Substitutions in a minibinder against an iron-sulfur subunit

The target was the ubiquinol-cytochrome c reductase iron-sulfur subunit from Azospira restricta.

Target sequence: MASRQARTIAWQGRPVWILRRSDAELAALAADDGRVADPASLQSVQAPYARNPYRSLRPELFVAIGLCTHQGCVPARSGGHLLCSCHTAKYDLAGRVFSGGPAPRNLTIPAYRLADESRLVIGEDA

Starting minibinder: SNPIYILADNKVFVIEDGKLTELKYEVKKDSKGRPVIVADGFEFDKEAYIAFPKGAAVAFLPKDLQ

Computed backbone of the complex, before any changes:
Amino acid sequence: MASRQARTIAWQGRPVWILRRSDAELAALAADDGRVADPASLQSVQAPYARNPYRSLRPELFVAIGLCTHQGCVPARSGGHLLCSCHTAKYDLAGRVFSGGPAPRNLTIPAYRLADESRLVIGEDA
Amino acid sequence: SNPIYILADNKVFVIEDGKLTELKYEVKKDSKGRPVIVADGFEFDKEAYIAFPKGAAVAFLPKDLQ
């Protein structure tokens, strides 16, 4: 089983991604700080507990709205990043948008909590 | 691939092999008298039952996502 693929669920008519990130993928996020437009997510939308370098409650589990913040196309994994091919917007694996593209903000992180290791509740705060 | 069951918006879904399928469900009592949602022969516990009508989604994660 390829455990690194994002799983997508539907919530309130929007795709929500669930992605497990490896230690190497987590370590690589710092290398993108100088290349992303909003590295600290100051102008982006996320639950307050996801306003950290990993944009998640737990570093290894990434939960995000899978819609490009430009015009709502669905990005796909490409070359260790997330690529929206509609107008070429690129995001790192914390959903932080790279400079120079058309998307104005990082991917949105919804409210969520982990009831336990097997149960993810989306739409309720931690 | 291991399925993910999702309970949201008074509906039950399963995602398996990239396909999303809506399932019929019933609200029943388990062997201890507690309300549960039953779909596809599985019982989904109180956390799912409580969150179900509030507009939240409960995803039951397979081990590769835990």
């Amino acid at each position: 089983m390829a455990s690194r693929q994002a799983r997508t669920i539907a919530w309130q008519g929007r795709p929500v991604w669930i992605l497990r990130r490896s230690d190497a993928e987590l370590a690589a996020l710092a290398a993108d700080d100088g290349r992303v437009a909003d590295p600290a997510s100051l102008q982006s939308v996320q639950a307050p507990y996801a306003r950290n370098p990993y944009r998640s409650l737990r570093p290894e589990l990434f939960v995000a709205i899978g819609l490009c913040t430009h015009q709502g196309c669905v990005p796909a994994r490409s070359g260790g990043h997330l690529l929206c091919s509609c107008h070429t917007a690129k995001y790192d694996l914390a959903g932080r948008v790279f400079s120079g593209g058309p998307a104005p903000r990082n991917l949105t992180i919804p409210a969520y909590r982990l009831a336990d290791e097997s149960r993810l509740v989306i739409g309720e705060d931690a | 691939s291991n399925p993910i069951y999702i309970l949201a918006d008074n509906k039950v879904f399963v995602i398996e092999d990239g396909k999303l399928t809506e399932l019929k469900y019933e609200v029943k009592k388990d062997s201890k008298g507690r309300p549960v949602i039953v779909a596809d022969g599985f019982e989904f516990d109180k956390e799912a039952y409580i969150a179900f009508p509030k507009g939240a989604a409960v995803a039951f994660l397979p081990k590769d996502l835990q």

All structures and binding changes described here were predicted by computer rather than measured.

1. The first trial made D45S, E47A and D64N in the starting binder, our initial reference, and was predicted to destabilize the complex. Each of these acids had formed a salt bridge with a target arginine: D45 with R119, E47 with R113 and D64 with R7. With neutral residues in their place, the binder had no dependable modelled position. Losing that attraction was a likely cause, though no single substitution could be blamed. The reference stayed as it was.

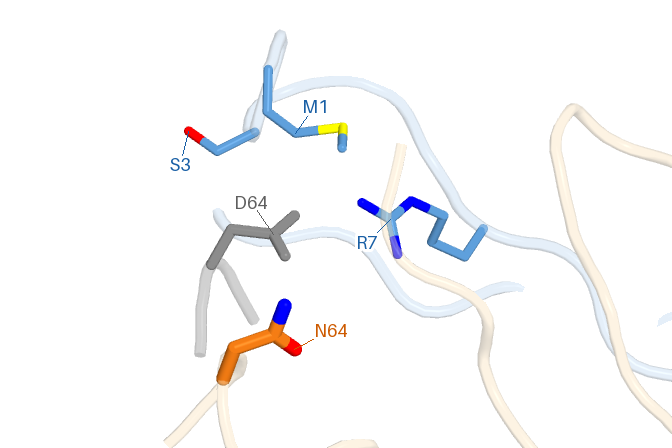
D64N laid onto the earlier pose, with the old side chain in gray, the new one in orange, and target M1, S3 and R7 in blue. Only one of the repeated predictions is pictured each time, with dashes for its possible hydrogen bonds; the text goes by what most predictions agree on, which may be fewer bonds.

2. In this binder, D64E boosted predicted binding. The loop residue kept its salt bridge with target R7 and now also rested against target R4, while binder L65 gained contact with target Q5. Glutamate carries the same charge as aspartate on a chain one carbon longer, and that reach may have suited these arginines. D64E entered the reference.

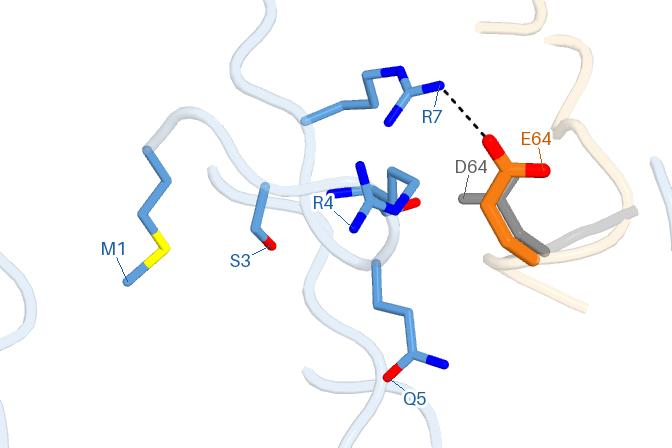
D64E beside target R4, Q5 and R7.

3. Together, A56K, A59V and L65E were a large predicted setback. In the reference, binder A56 had touched target E124, binder A59 had paired its backbone with target L120, and binder L65 had lain against target Q5 and R7. The variant could not be placed reliably, so its contacts could not say which change mattered. It was dropped.

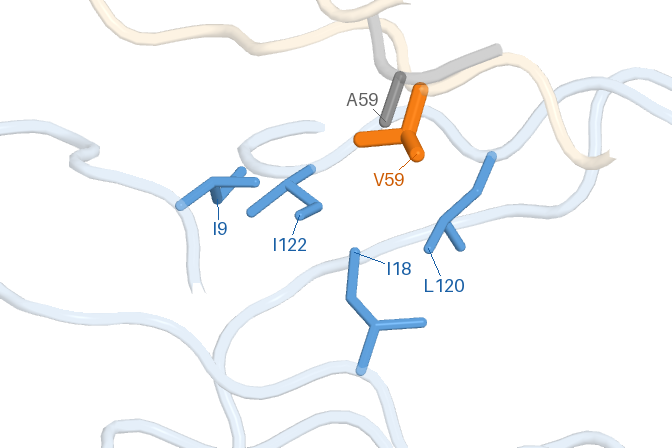
A59V among target I9, I18, L120 and I122.

4. Introducing L65E alone sharply lowered the binder's predicted affinity. The loop leucine had leaned on target Q5 and R7, and with glutamate the binding arrangement became uncertain. An acid near an arginine might sound attractive, but this version of the binder may have depended on the leucine's nonpolar contact. The reference kept L65.

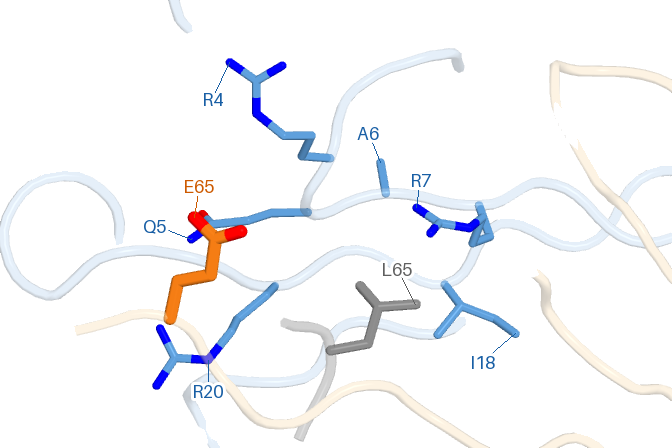
L65E laid onto the earlier pose, near target Q5, R7 and R20.

5. The outcome of A56L was a large loss of predicted binding. The alanine sat against target E124, in the loop just before the binder strand that paired with the target. Leucine gave no trustworthy placement, perhaps because a bulkier residue disturbed the approach to that strand. It was not kept.

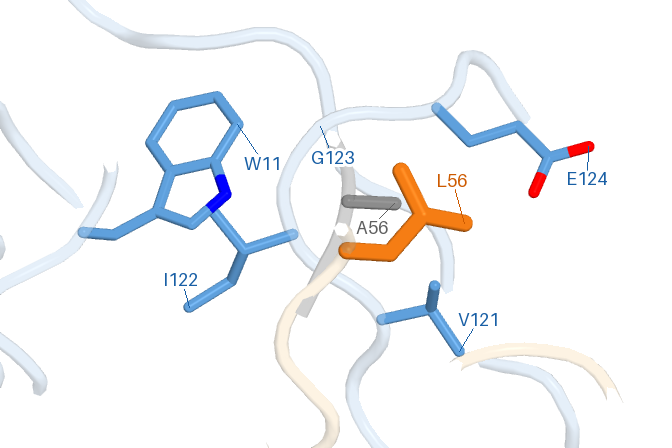
A56L with target W11, V121, I122 and E124.

6. A51E was computed to destabilize the complex severely. This helix alanine had made no lasting contact with the target, and the variant had no settled position, so the contacts did not explain the result. Repulsion from nearby target E124 was one possibility. The reference was unchanged.

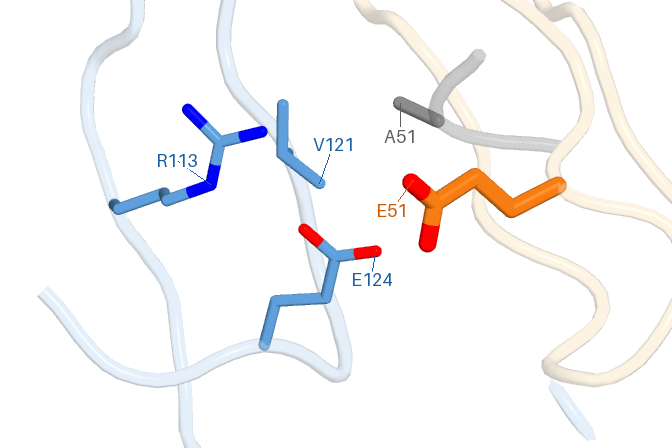
A51E laid onto the earlier pose, near target R113, V121 and E124.

7. In combination, A8S, A59V and L65E greatly reduced predicted binding. Binder A8, in the first strand, had lacked a regular partner, while A59 had bonded to the backbone of target L120 and L65 had touched target Q5 and R7. No reliable complex emerged, and the set was discarded. Since L65E had been damaging alone, this trial said little about its companions.

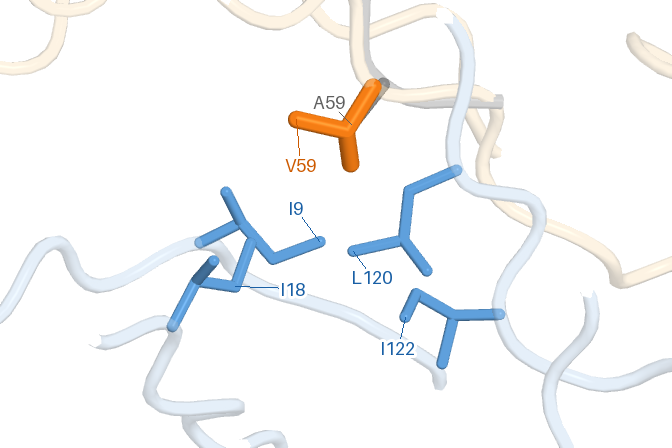
A59V surrounded by target I9, I18, L120 and I122.

8. A56R amounted to a major setback in the prediction. Arginine might have paired with target E124, which the alanine had touched, but the binder's placement became doubtful instead. With both a nonpolar and a charged replacement faring badly, size looked like the shared problem. Alanine stayed.

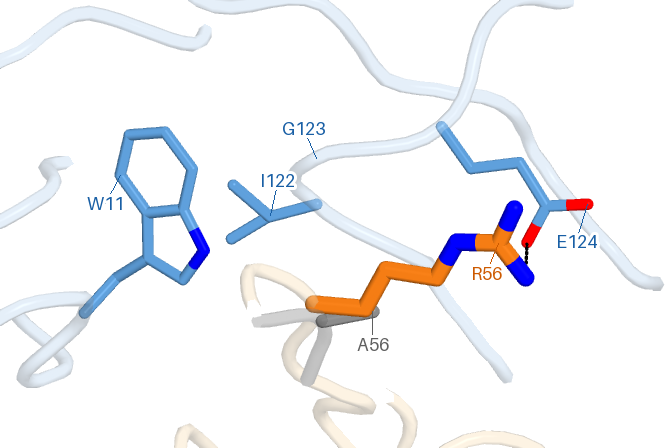
A56R beside target W11, I122, G123 and E124.

9. Introducing N2D, E47Q and L61I lowered the expected affinity steeply. In the reference, binder N2 had a backbone hydrogen bond with target R7, and binder E47 had salt bridges with target R113 and R119. Binder L61 had nestled against target I18, S118 and L120, pairing its backbone with S118. The variant could not be positioned with confidence and was dropped. The lost charge or isoleucine's branching near the backbone could have contributed, but neither was tested alone.

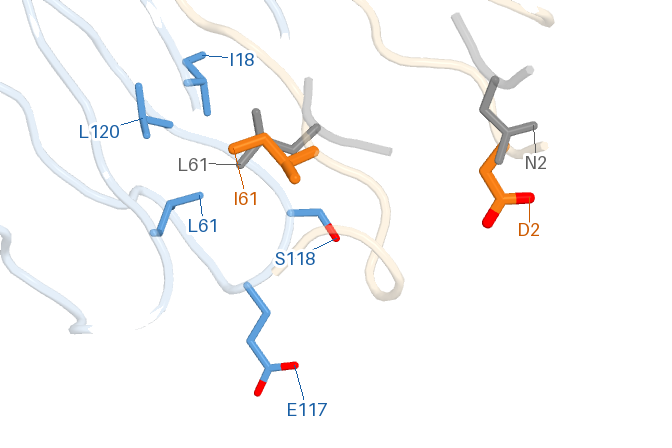
L61I and N2D, with target I18, E117, S118 and L120.

10. The outcome of N2W was no real change in predicted binding. In place of asparagine's backbone hydrogen bond with target R7, the loop tryptophan lay against target R4, R7 and I18 and bonded to the backbone of target S3. The binder shifted, bringing its I4 to target I9 and its E43 and V58 to target R119. Meanwhile, binder I6 and I15 left target I9, and binder D45 lost its salt bridge. Gains and losses apparently cancelled, and the reference stood.

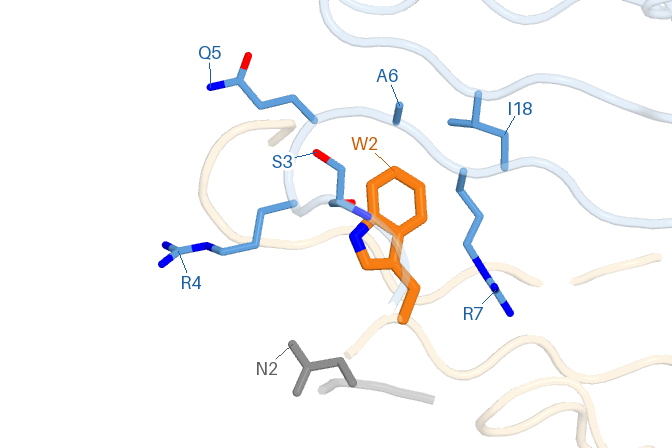
N2W with the old binder laid onto the new pose, near target S3, R4, R7 and I18.

11. A8S, P53K and A59V were predicted to stabilize the complex greatly. Serine gave the previously idle position 8 a hydrogen bond to the backbone of target A10. Valine, well suited to strands, kept the backbone pairing with target L120 and added nonpolar contact with target I18. Helix position 53 had no persistent target contact before or after. Elsewhere, binder D9 reached the backbone of target Q12 and binder I15 moved from target I9 to R7, while binder N2 and E47 lost their bonds to target R7 and R113, respectively. The serine and valine contacts offered a plausible explanation, but the credit belonged to the set, which entered the reference.

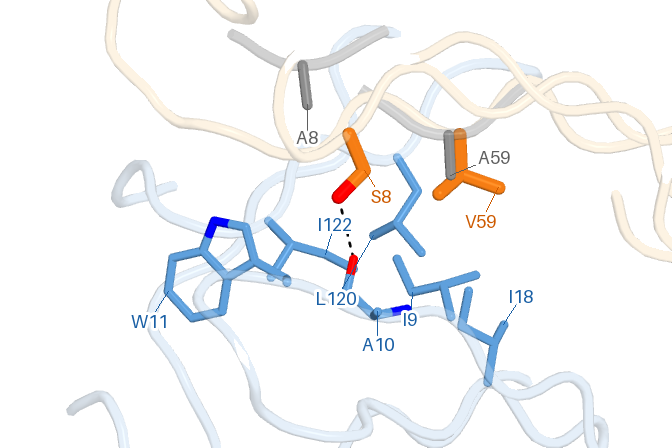
A59V and A8S with target I9, A10, I18 and L120.

12. In this binder, A51S, K54N and L65N strongly reduced modelled binding. Helix residues A51 and K54 had only grazed target E124, with A51 also brushing target V121. Binder L65 had by now come to rest on target R20. The variant had no convincing placement, leaving the cause unresolved, and it was not carried forward.

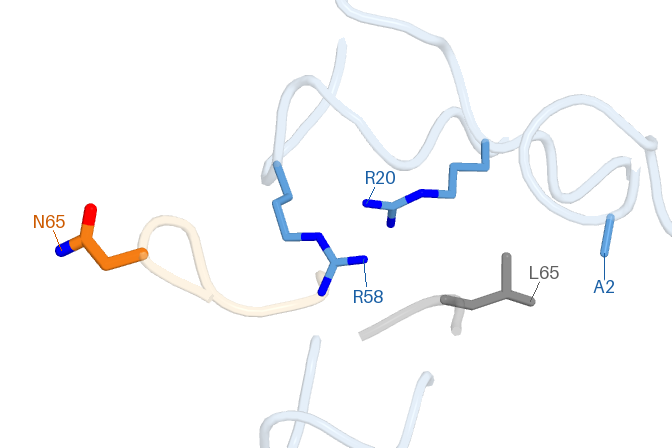
L65N laid onto the earlier pose, near target A2, R20 and R58.

13. L65E, tried on the current reference, was a predicted improvement. Leucine's contact with target R20 gave way to a backbone hydrogen bond with that residue. Binder D9 and Q66 gained hydrogen bonds to the backbones of target G13 and E117, respectively, although binder L61 lost contact with target L120. The same substitution had been very harmful in trial 4. Its surroundings had since changed, which may have let the tail trade nonpolar contact for polar bonds. L65E joined the reference.

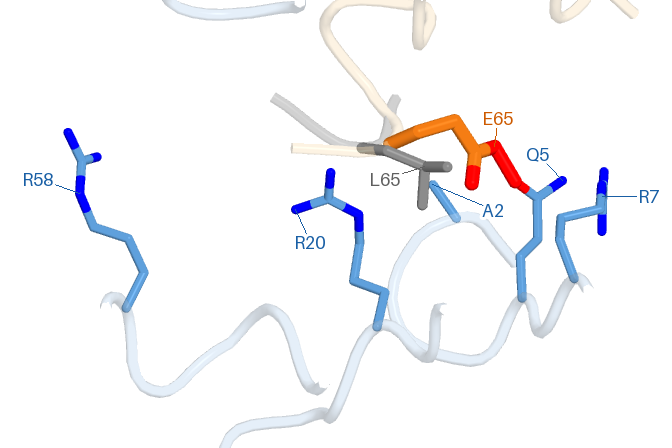
L65E with target Q5, R7, R20 and R58.

14. Introducing A56K lowered the computed affinity by a wide margin. Where alanine had simply touched target E124, lysine formed a salt bridge with it and also contacted target V121 and G123. At the far end of the strand, however, binder E65 lost its bond to target R20, and binder Q66 let go of target E117. The larger side chain may have disturbed the seating of the whole segment, outweighing a good local interaction. The reference kept alanine.

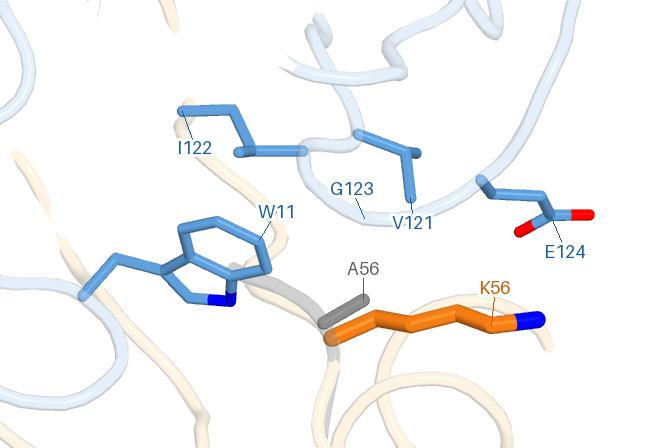
A56K beside target V121, G123 and E124.

15. The outcome of D9S, D45E and Q66K, all in loops, was a heavy loss of predicted binding. Binder D9 had rested on target W11 and bonded to the backbone of target Q12 and G13, whereas serine only skimmed Q12. Binder D45's salt bridge with target R119 faded to a faint contact, despite the conserved charge. Binder Q66 had held target R20 and E117, but lysine found no stable partner. Binder A57 also lost its side-chain contact with target I122, and binder E65 its bond to target R20. Any of these losses could have mattered, and the set was rejected.

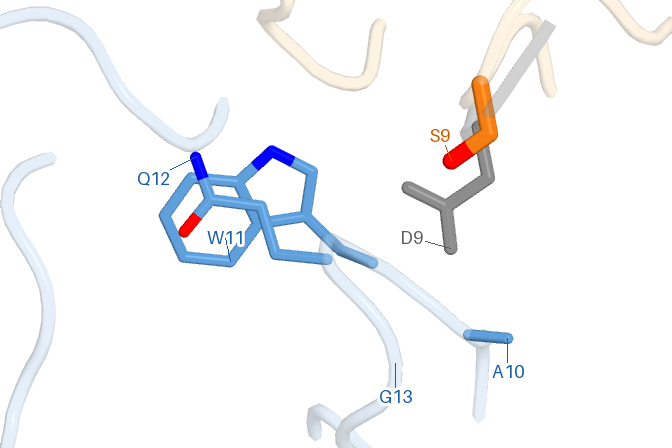
D9S near target A10, W11, Q12 and G13.

16. E64D left the predicted stability of the complex about the same. Binder E64 no longer had a consistent target contact, and aspartate only brushed target R20. The extra reach that seemed useful in trial 2 apparently mattered little once the salt bridge with target R7 was gone. The reference retained E64.

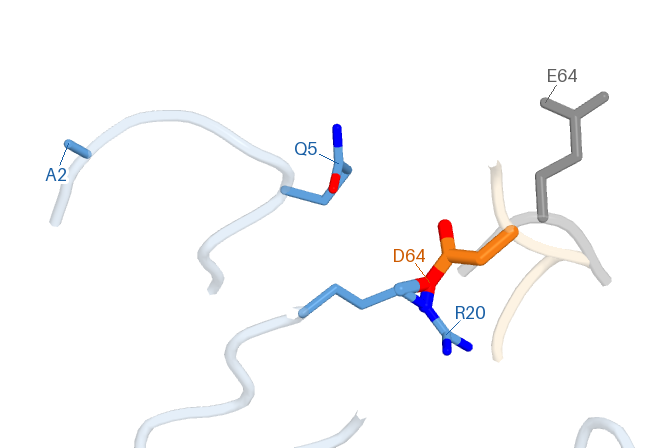
E64D with target A2, Q5 and R20.

The best design overall came from trial 13 and carried A8S, P53K, A59V, D64E and L65E. It was predicted to bind far better than the start, with a confidently modelled interface.

Final sequence: SNPIYILSDNKVFVIEDGKLTELKYEVKKDSKGRPVIVADGFEFDKEAYIAFKKGAAVVFLPKEEQ

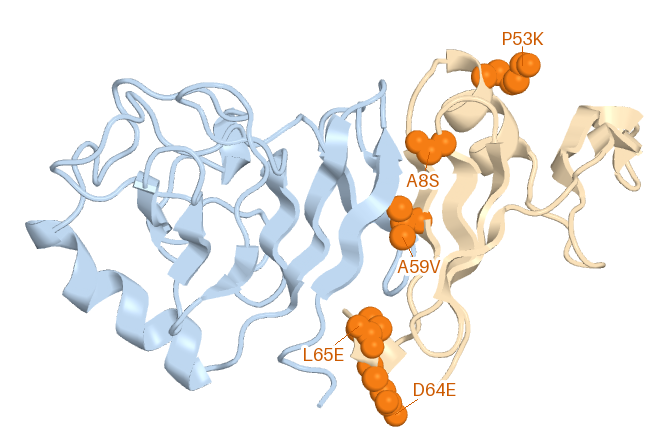
The whole final complex, with the target in pale blue, the binder in pale orange and the side chains that differ from the start as orange spheres.

So what did this target want? The predictions favored backbone pairing of binder A57, V59 and L61 with target I122, L120 and S118. Nonpolar side chains supported it: binder A57 against target W11 and I122, V59 against target I18, I6 against target I9, I4 and I15 against target R7, and V58 and F60 against target R119.

Around that core, they favored short polar side chains at binder positions 8 and 9 to meet the target backbone at A10, Q12 and G13, and an aspartate at 45 for target R119. In the tail, they favored binder E65 and Q66 bonding to target R20, with Q66 also holding target E117, although E65 helped only after the substitutions of trial 11.

The predictions argued against enlarging binder A56, even to gain a salt bridge, and against glutamate at 51. Less certainly, because the evidence came from combined substitutions, they also argued against stripping away the acids that faced the target's arginines.